The binding site on the bacterial ribosomal silencing factor RsfS posed a mixed chemical problem. Aromatic and aliphatic side chains lay beside acidic groups and exposed backbone, so a binder had to cover nonpolar surface without stranding polar atoms. Nothing was measured in the laboratory; all structures and outcomes were computed predictions.

The target sequence was: MTSDELVKKIADLALDKKAKQITILNLKEIIDYADYFILMTGESSLQIKAISDHIEDELAKQGIKAYSKEGYDYLRWVLLDYVDVVVHIFNHETREFYGIERLYADAKMELITEEEL

The starting 94-residue minibinder was: MKKIRELLEELLNEIKGIKSAFVRLAASILKQALELVERIEKTGVSSEEDMERIKLYLENAIATLEVAEEVFDKEKVEKYLEKAEKIFEEFLNQ

Predicted complex (target, then binder):
């Protein structure tokens, strides 16, 4: 699975658990360490856990496992590191405080919106 | 700027290969600081905006390493954090 396909799959999985503010940063010509960051917001610790678990469980069914997972014990900022794609799952306050988008302002940004009708 | 560049290069080399998502993120931010420092060193020209961007990168790298210290390996990360803090102090004293 390419990084392009993987990041879109992760966006769909995040939508399944109603993650908010799903934002893809295309880093392919910006940094060497990853192709994409995908940022999202959970409205509670329980939702952050559900988003994280769903992404991991569904990708594992396809033989895709994270290189590392951190922040899961605290559920304020969870990183799922798939090497070429890094998943950031925040609560609202932590996302606002760290402002990751600002650090990568030169990246092409894609906002994933759920249009239900 | 030469001293800041050398310290950044040294820290990034020490972080290389660490299997921590938050350490890898911090390294990515430090590399952005390094690239801007290198550009300034080569051209001899900096703006107030450039200096504020380096400060932002260093502050966020330190904050990210503080998260890594809490969630990964305190003893390893504490060393990286101390070095990042030294770089920030050296930058502020220029």

The binder met the target through helices 2 and 3 and the loop preceding helix 2. Each trial mutated the best binder so far, called the baseline, and only predicted improvements were carried forward.

## Trial 1: Ser28 to Val

Binder Ser28, in helix 2, lay against target Tyr33 and hydrogen-bonded to target Tyr104. If Val was introduced here, binding was predicted to weaken. Val touched target Ile31 and Tyr33 but had no hydroxyl, and the extra nonpolar contact probably did not repay the lost hydrogen bond.

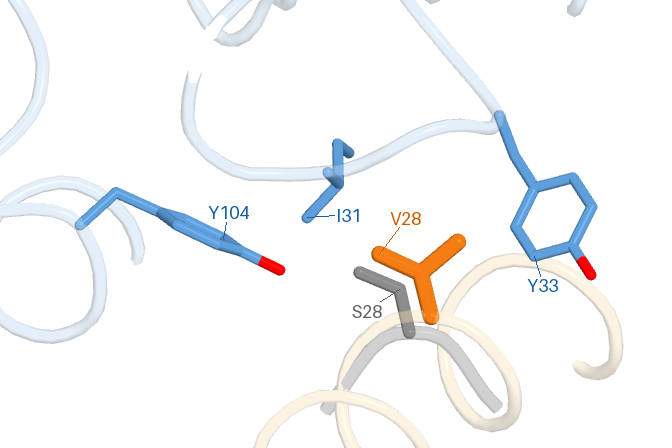
Ser28 to Val is shown with the old side chain gray, the new one orange, and target Ile31, Tyr33 and Tyr104 blue. These views use one predicted model apiece and draw its polar contacts as dashes; the text counts only contacts that most of the models share.

## Trial 2: Asn60 to Gln

Binder Asn60, in helix 3, rested on target Leu103. Adding the Gln mutation was expected to make little difference to binding. The longer amide kept that contact, which may explain the tie, and a new backbone hydrogen bond between binder Ala21 and target Ser68 brought no evident benefit.

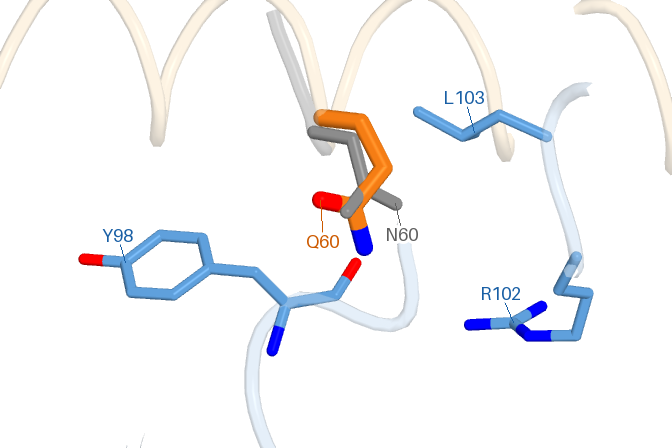
Asn60 to Gln is shown with target Tyr98, Arg102 and Leu103.

## Trial 3: Lys19 to Glu

Binder Lys19, in the loop, leaned on target Tyr67. Where Glu replaced it, predicted affinity was preserved. Glu only grazed target Tyr67 and Glu70, suggesting that neither close packing nor positive charge was essential here.

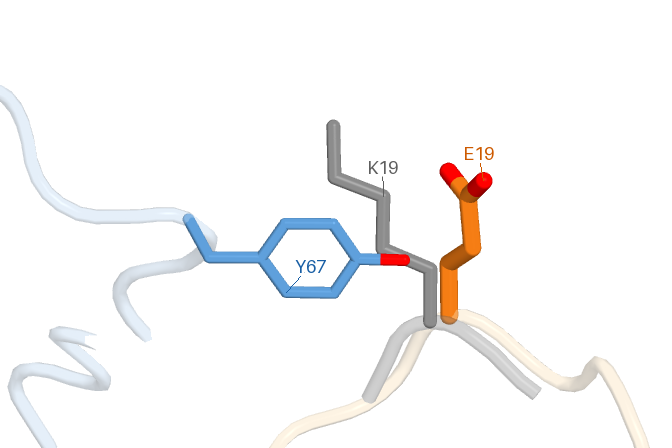
Lys19 to Glu is shown beside target Tyr67.

## Trial 4: Ser20 to Tyr, Ala21 to Asn, Arg53 to His

Binder Ser20, in the loop, hydrogen-bonded to target Glu70. Binder Ala21, in helix 2, made a backbone hydrogen bond to the same residue and nestled against it and target Leu79. Binder Arg53, in helix 3, brushed target Asp106. If all three mutations were introduced, binding was predicted to weaken.

Asn21 added hydrogen bonds to target Tyr33, Ser68, Glu70 and Asp81, but Tyr20 lost the serine's bond and His53 made no stable contact. Binder Lys19, Leu25 and Ser28 also lost some packing. The larger residues may have disturbed the fit, although no single mutation could be blamed.

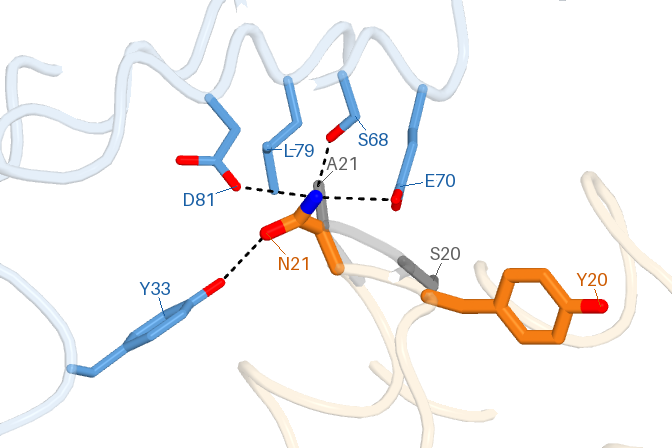
Ala21 to Asn and Ser20 to Tyr are shown with target Tyr33, Ser68, Glu70, Leu79 and Asp81.

## Trial 5: Gln32 to Trp

Binder Gln32, in helix 2, sat against target Tyr104. Adding Trp here was expected to make binding weaker. The indole reached target Ile30, Ile31, Leu103 and Tyr104, so its broader contacts did not explain the decline.

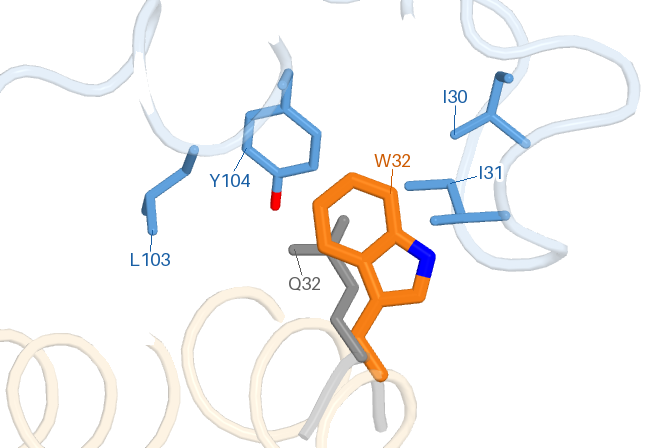
Gln32 to Trp is shown among target Ile30, Ile31, Leu103 and Tyr104.

## Trial 6: Arg24 to Lys, Glu35 to Lys, Asn60 to Gly

In helix 2, binder Arg24 formed a salt bridge with target Asp81, lay against target Tyr33 and hydrogen-bonded to its backbone, while binder Glu35 had no regular partner. Binder Asn60 touched target Leu103. Where these mutations were combined, predicted affinity climbed, and all three entered the baseline.

Lys24 kept the salt bridge and packing but lost the hydrogen bond, Lys35 bonded to the backbone of target Ile30, and Gly60 scarcely reached Leu103. Binder Leu25 and Ile29 gained contact with target Tyr104, and binder Gln32 bonded to the Leu103 backbone. Helix 2 may have settled more closely, but the individual contributions were not separated.

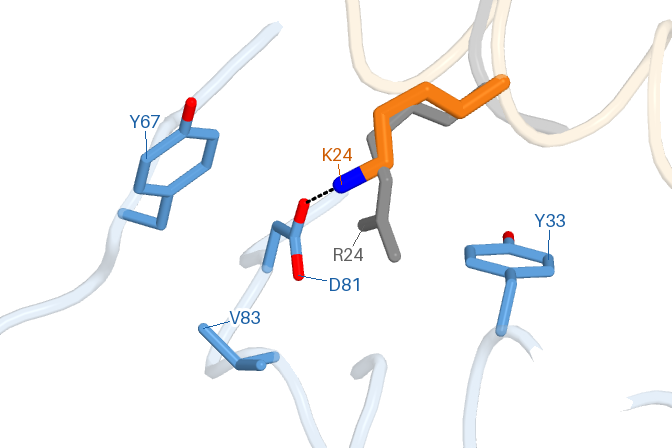
Arg24 to Lys is shown with target Tyr33, Tyr67, Asp81 and Val83.

## Trial 7: Phe22 to Tyr, Ser28 to Lys, Phe72 to Val

Binder Phe22, in helix 2, lay against target Glu70, Trp77 and Leu79, with a backbone hydrogen bond to Glu70. Binder Ser28 engaged target Tyr33 and Tyr104, and binder Phe72, in helix 3, skimmed target Glu70. If these mutations were introduced together, binding was predicted to weaken greatly. No reliable bound arrangement emerged, so crowding or burial of the new polar groups remained conjecture.

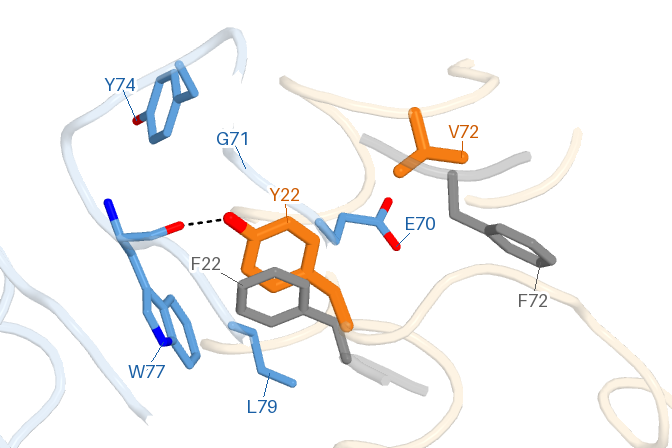
Phe22 to Tyr and Phe72 to Val are shown with target Glu70, Gly71, Tyr74, Trp77 and Leu79.

## Trial 8: Ser20 to Met

Binder Ser20 hydrogen-bonded to target Glu70. Adding the Met mutation was expected to make binding weaker. Met made only glancing contact with that residue, and its inability to donate a hydrogen bond to the carboxylate was the likely cost.

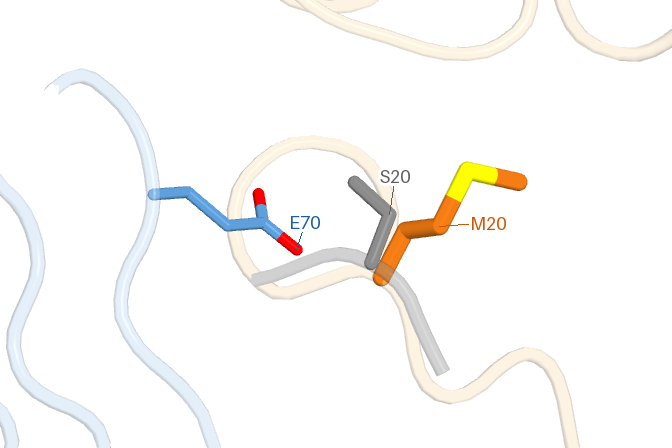
Ser20 to Met is shown beside target Glu70.

## Trial 9: Lys19 to Ile

Binder Lys19 still leaned on target Tyr67. Where Ile took its place, predicted affinity slipped. Ile only brushed target Tyr67, Ser68 and Glu70. Glu had given up the same packing without penalty, so a branched, nonpolar side chain may simply have suited this loop poorly.

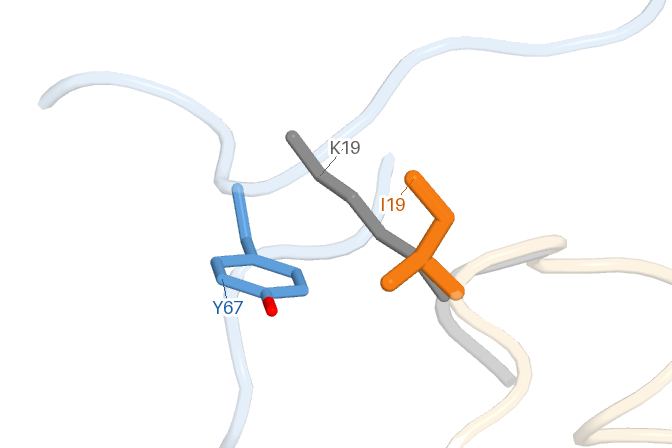
Lys19 to Ile is shown beside target Tyr67.

## Trial 10: Val67 to Leu

In the baseline, binder Val67 in helix 3 contacted target Trp77 and Tyr98. If Leu was introduced, binding was predicted to stay about the same. Leu retained only Trp77, suggesting some latitude in how an aliphatic side chain met these rings.

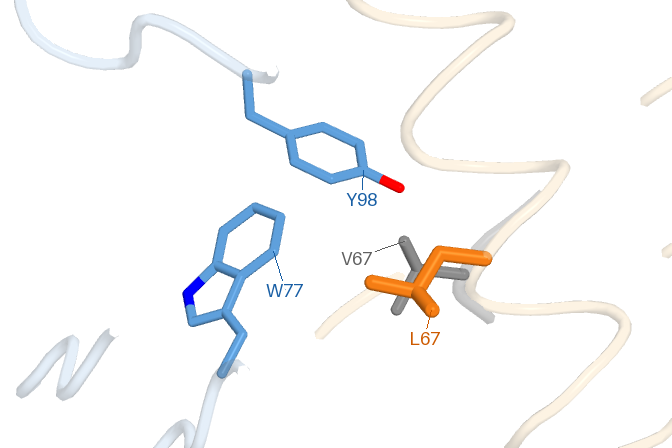
Val67 to Leu is shown with target Trp77 and Tyr98.

## Trial 11: Glu70 to Gln

The binder's own Glu70, in helix 3, grazed target Tyr74 and no longer made its starting salt bridge with target Arg76. Adding the Gln mutation was expected to leave binding essentially unchanged. Gln touched Tyr74 just as lightly, so the charge probably contributed little.

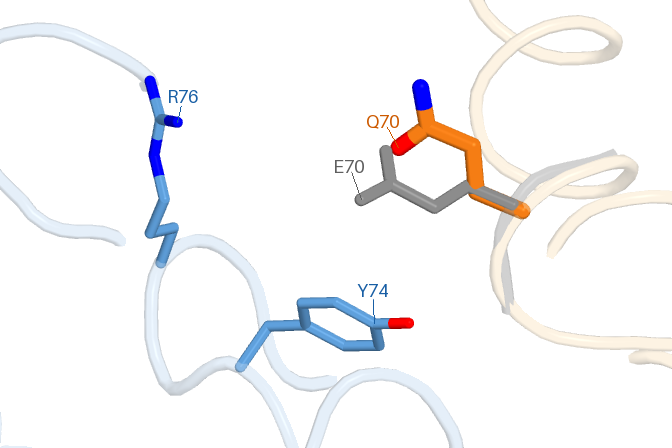
Binder Glu70 to Gln is shown with target Tyr74 and Arg76.

## Trial 12: Tyr57 to Leu

Binder Tyr57, in helix 3, rested on target Leu103. Where Leu was substituted, predicted affinity rose, and the mutation joined the baseline. Leu57 itself hardly touched Leu103, but binder Arg53 exchanged a salt bridge with target Asp106 for hydrogen bonds to the backbone of target Arg102 and Leu103. Removing the ring, one helical turn away, may have let the arginine reposition.

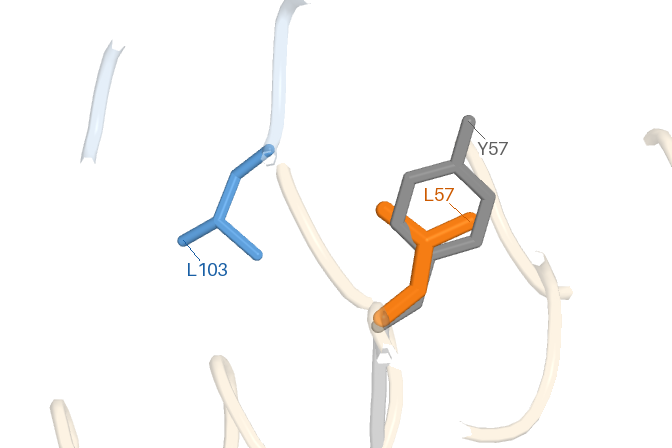
Tyr57 to Leu is shown beside target Leu103.

## Trial 13: Ala21 to His, Ser28 to Phe, Ile29 to Lys

Along helix 2, binder Ala21 met target Glu70 and Leu79, binder Ser28 met target Tyr33 and Tyr104, and binder Ile29 met target Leu103 and Tyr104. Adding all three mutations was expected to make binding far weaker. The binder could not be placed with confidence. Enlarging two small residues while charging a nonpolar contact plausibly prevented the helix from seating, though the causes could not be separated.

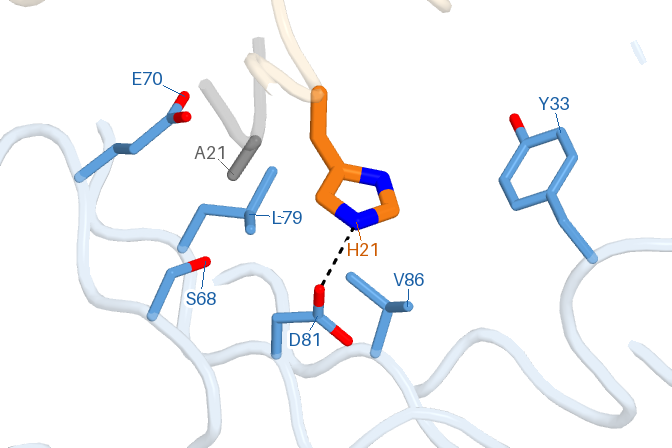
Ala21 to His is shown with target Tyr33, Ser68, Glu70, Leu79, Asp81 and Val86.

## Trial 14: Lys31 to Gln

Binder Lys31, in helix 2, made marginal contact with target Asp32. If Gln was introduced, binding was predicted to improve, and this mutation was carried forward.

Gln lay against target Ile31, Asp32 and Tyr33 and hydrogen-bonded to both the side chain and backbone of Asp32. Binder Lys24 also gained packing with target Asp81 and bonds to the backbone of target Tyr33 and Val83. An amide, which both donates and accepts hydrogen bonds, probably matched this target loop better than a loosely held charge.

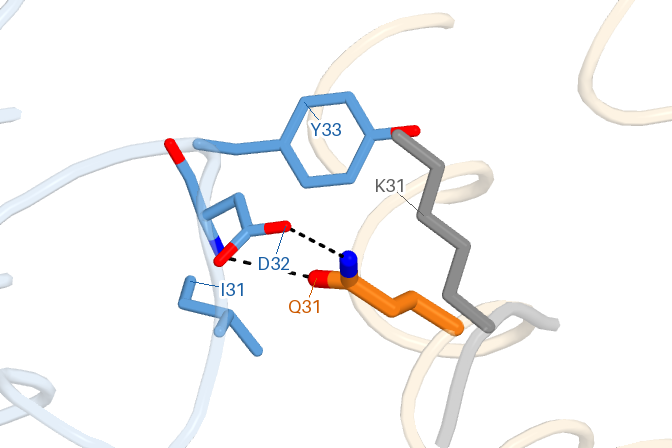
Lys31 to Gln is shown with target Ile31, Asp32 and Tyr33.

## Trial 15: Leu25 to Ser

Binder Leu25, in helix 2, sat among target Phe37, Trp77, His88 and Tyr104. Where Ser replaced it, predicted affinity fell. Ser lost Trp77 and scarcely reached the other rings. It probably left the aromatic pocket underfilled, and new packing between binder Leu57 and target Leu103 did not compensate.

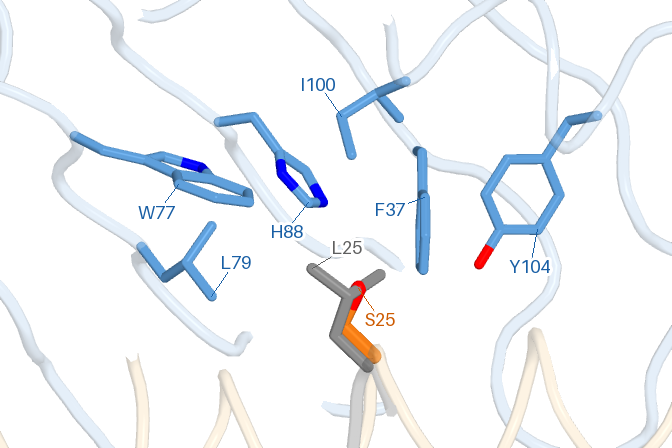
Leu25 to Ser is shown among target Phe37, Trp77, Leu79, His88, Ile100 and Tyr104.

## Trial 16: Lys19 to Arg, Phe22 to Tyr, Arg53 to Lys

Binder Lys19 touched target Tyr67, binder Phe22 covered target Glu70, Trp77 and Leu79, and binder Arg53 bonded to the backbone of target Arg102 and Leu103. If all three mutations were introduced, binding was predicted to weaken sharply.

Arg19 and Tyr22 kept the earlier contacts and added hydrogen bonds to the backbone of target Tyr67 and Trp77, respectively. Lys53 traded the backbone bonds for a salt bridge with target Asp106. These contacts did not account for so large a loss.

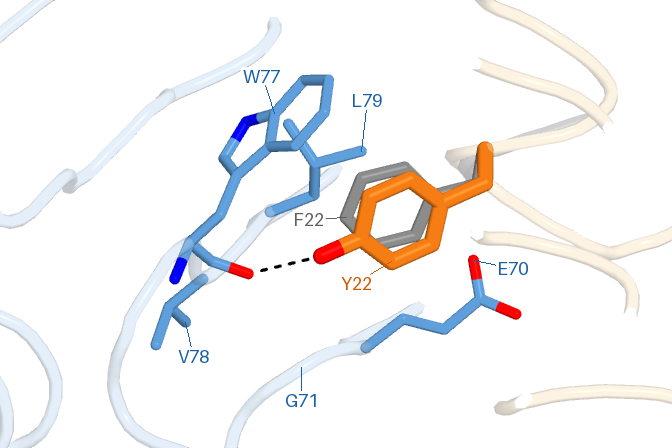
Phe22 to Tyr is shown with target Glu70, Gly71, Trp77, Val78 and Leu79.

## Trial 17: Arg53 to Lys

Binder Arg53, bonded to the backbone of target Arg102 and Leu103, was now mutated alone. Adding Lys was expected to make binding little different. The salt bridge with target Asp106 again replaced those bonds, apparently an even exchange. The preceding loss therefore probably involved Arg19, Tyr22 or the combination. Tyr22 had appeared in two large declines but was never tested alone.

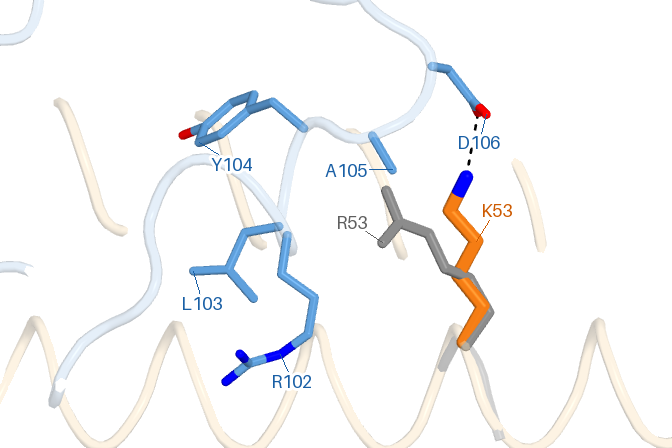
Arg53 to Lys is shown with target Arg102, Leu103, Tyr104, Ala105 and Asp106.

## The resulting design

The best design came from trial 14 and carried Arg24 to Lys, Lys31 to Gln, Glu35 to Lys, Tyr57 to Leu and Asn60 to Gly. Its interface was modelled with confidence, and its predicted binding was far better than that of the starting design.

Its sequence was: MKKIRELLEELLNEIKGIKSAFVKLAASILQQALKLVERIEKTGVSSEEDMERIKLLLEGAIATLEVAEEVFDKEKVEKYLEKAEKIFEEFLNQ

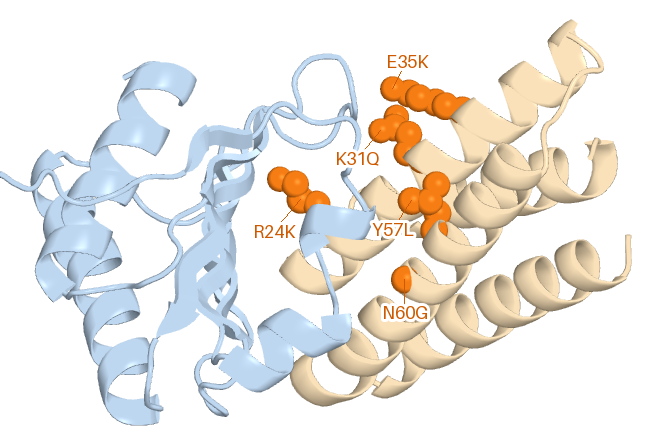
The final complex is shown with the target pale blue, the binder pale orange, and side chains differing from the start as orange spheres.

The predictions favored an interface carried by binder helix 2. Its nonpolar center placed Ala21 and Phe22 against target Leu79, Leu25 in the aromatic pocket, and Ile29 against target Leu103 and Tyr104. Around it, they favored small hydroxyl side chains at binder positions 20 and 28 for target Glu70 and Tyr104, a cation at 24 for target Asp81, and an amide at 31 for target Asp32. Binder Gln32 and Lys35 bonded to target backbone. In helix 3, Leu was preferred to Tyr at 57, while conservative changes at 53, 67 and 70 were tolerated.

The predictions disfavored shrinking binder Leu25 to Ser and placing nonpolar side chains at polar positions 19, 20, 28 and 32. They also disfavored combinations that enlarged Ala21 or Ser28 or put Tyr at 22, although those effects were not isolated. Extra contacts alone did not ensure a gain; the favored designs kept the nonpolar center intact and added hydrogen bonds to the target backbone around it.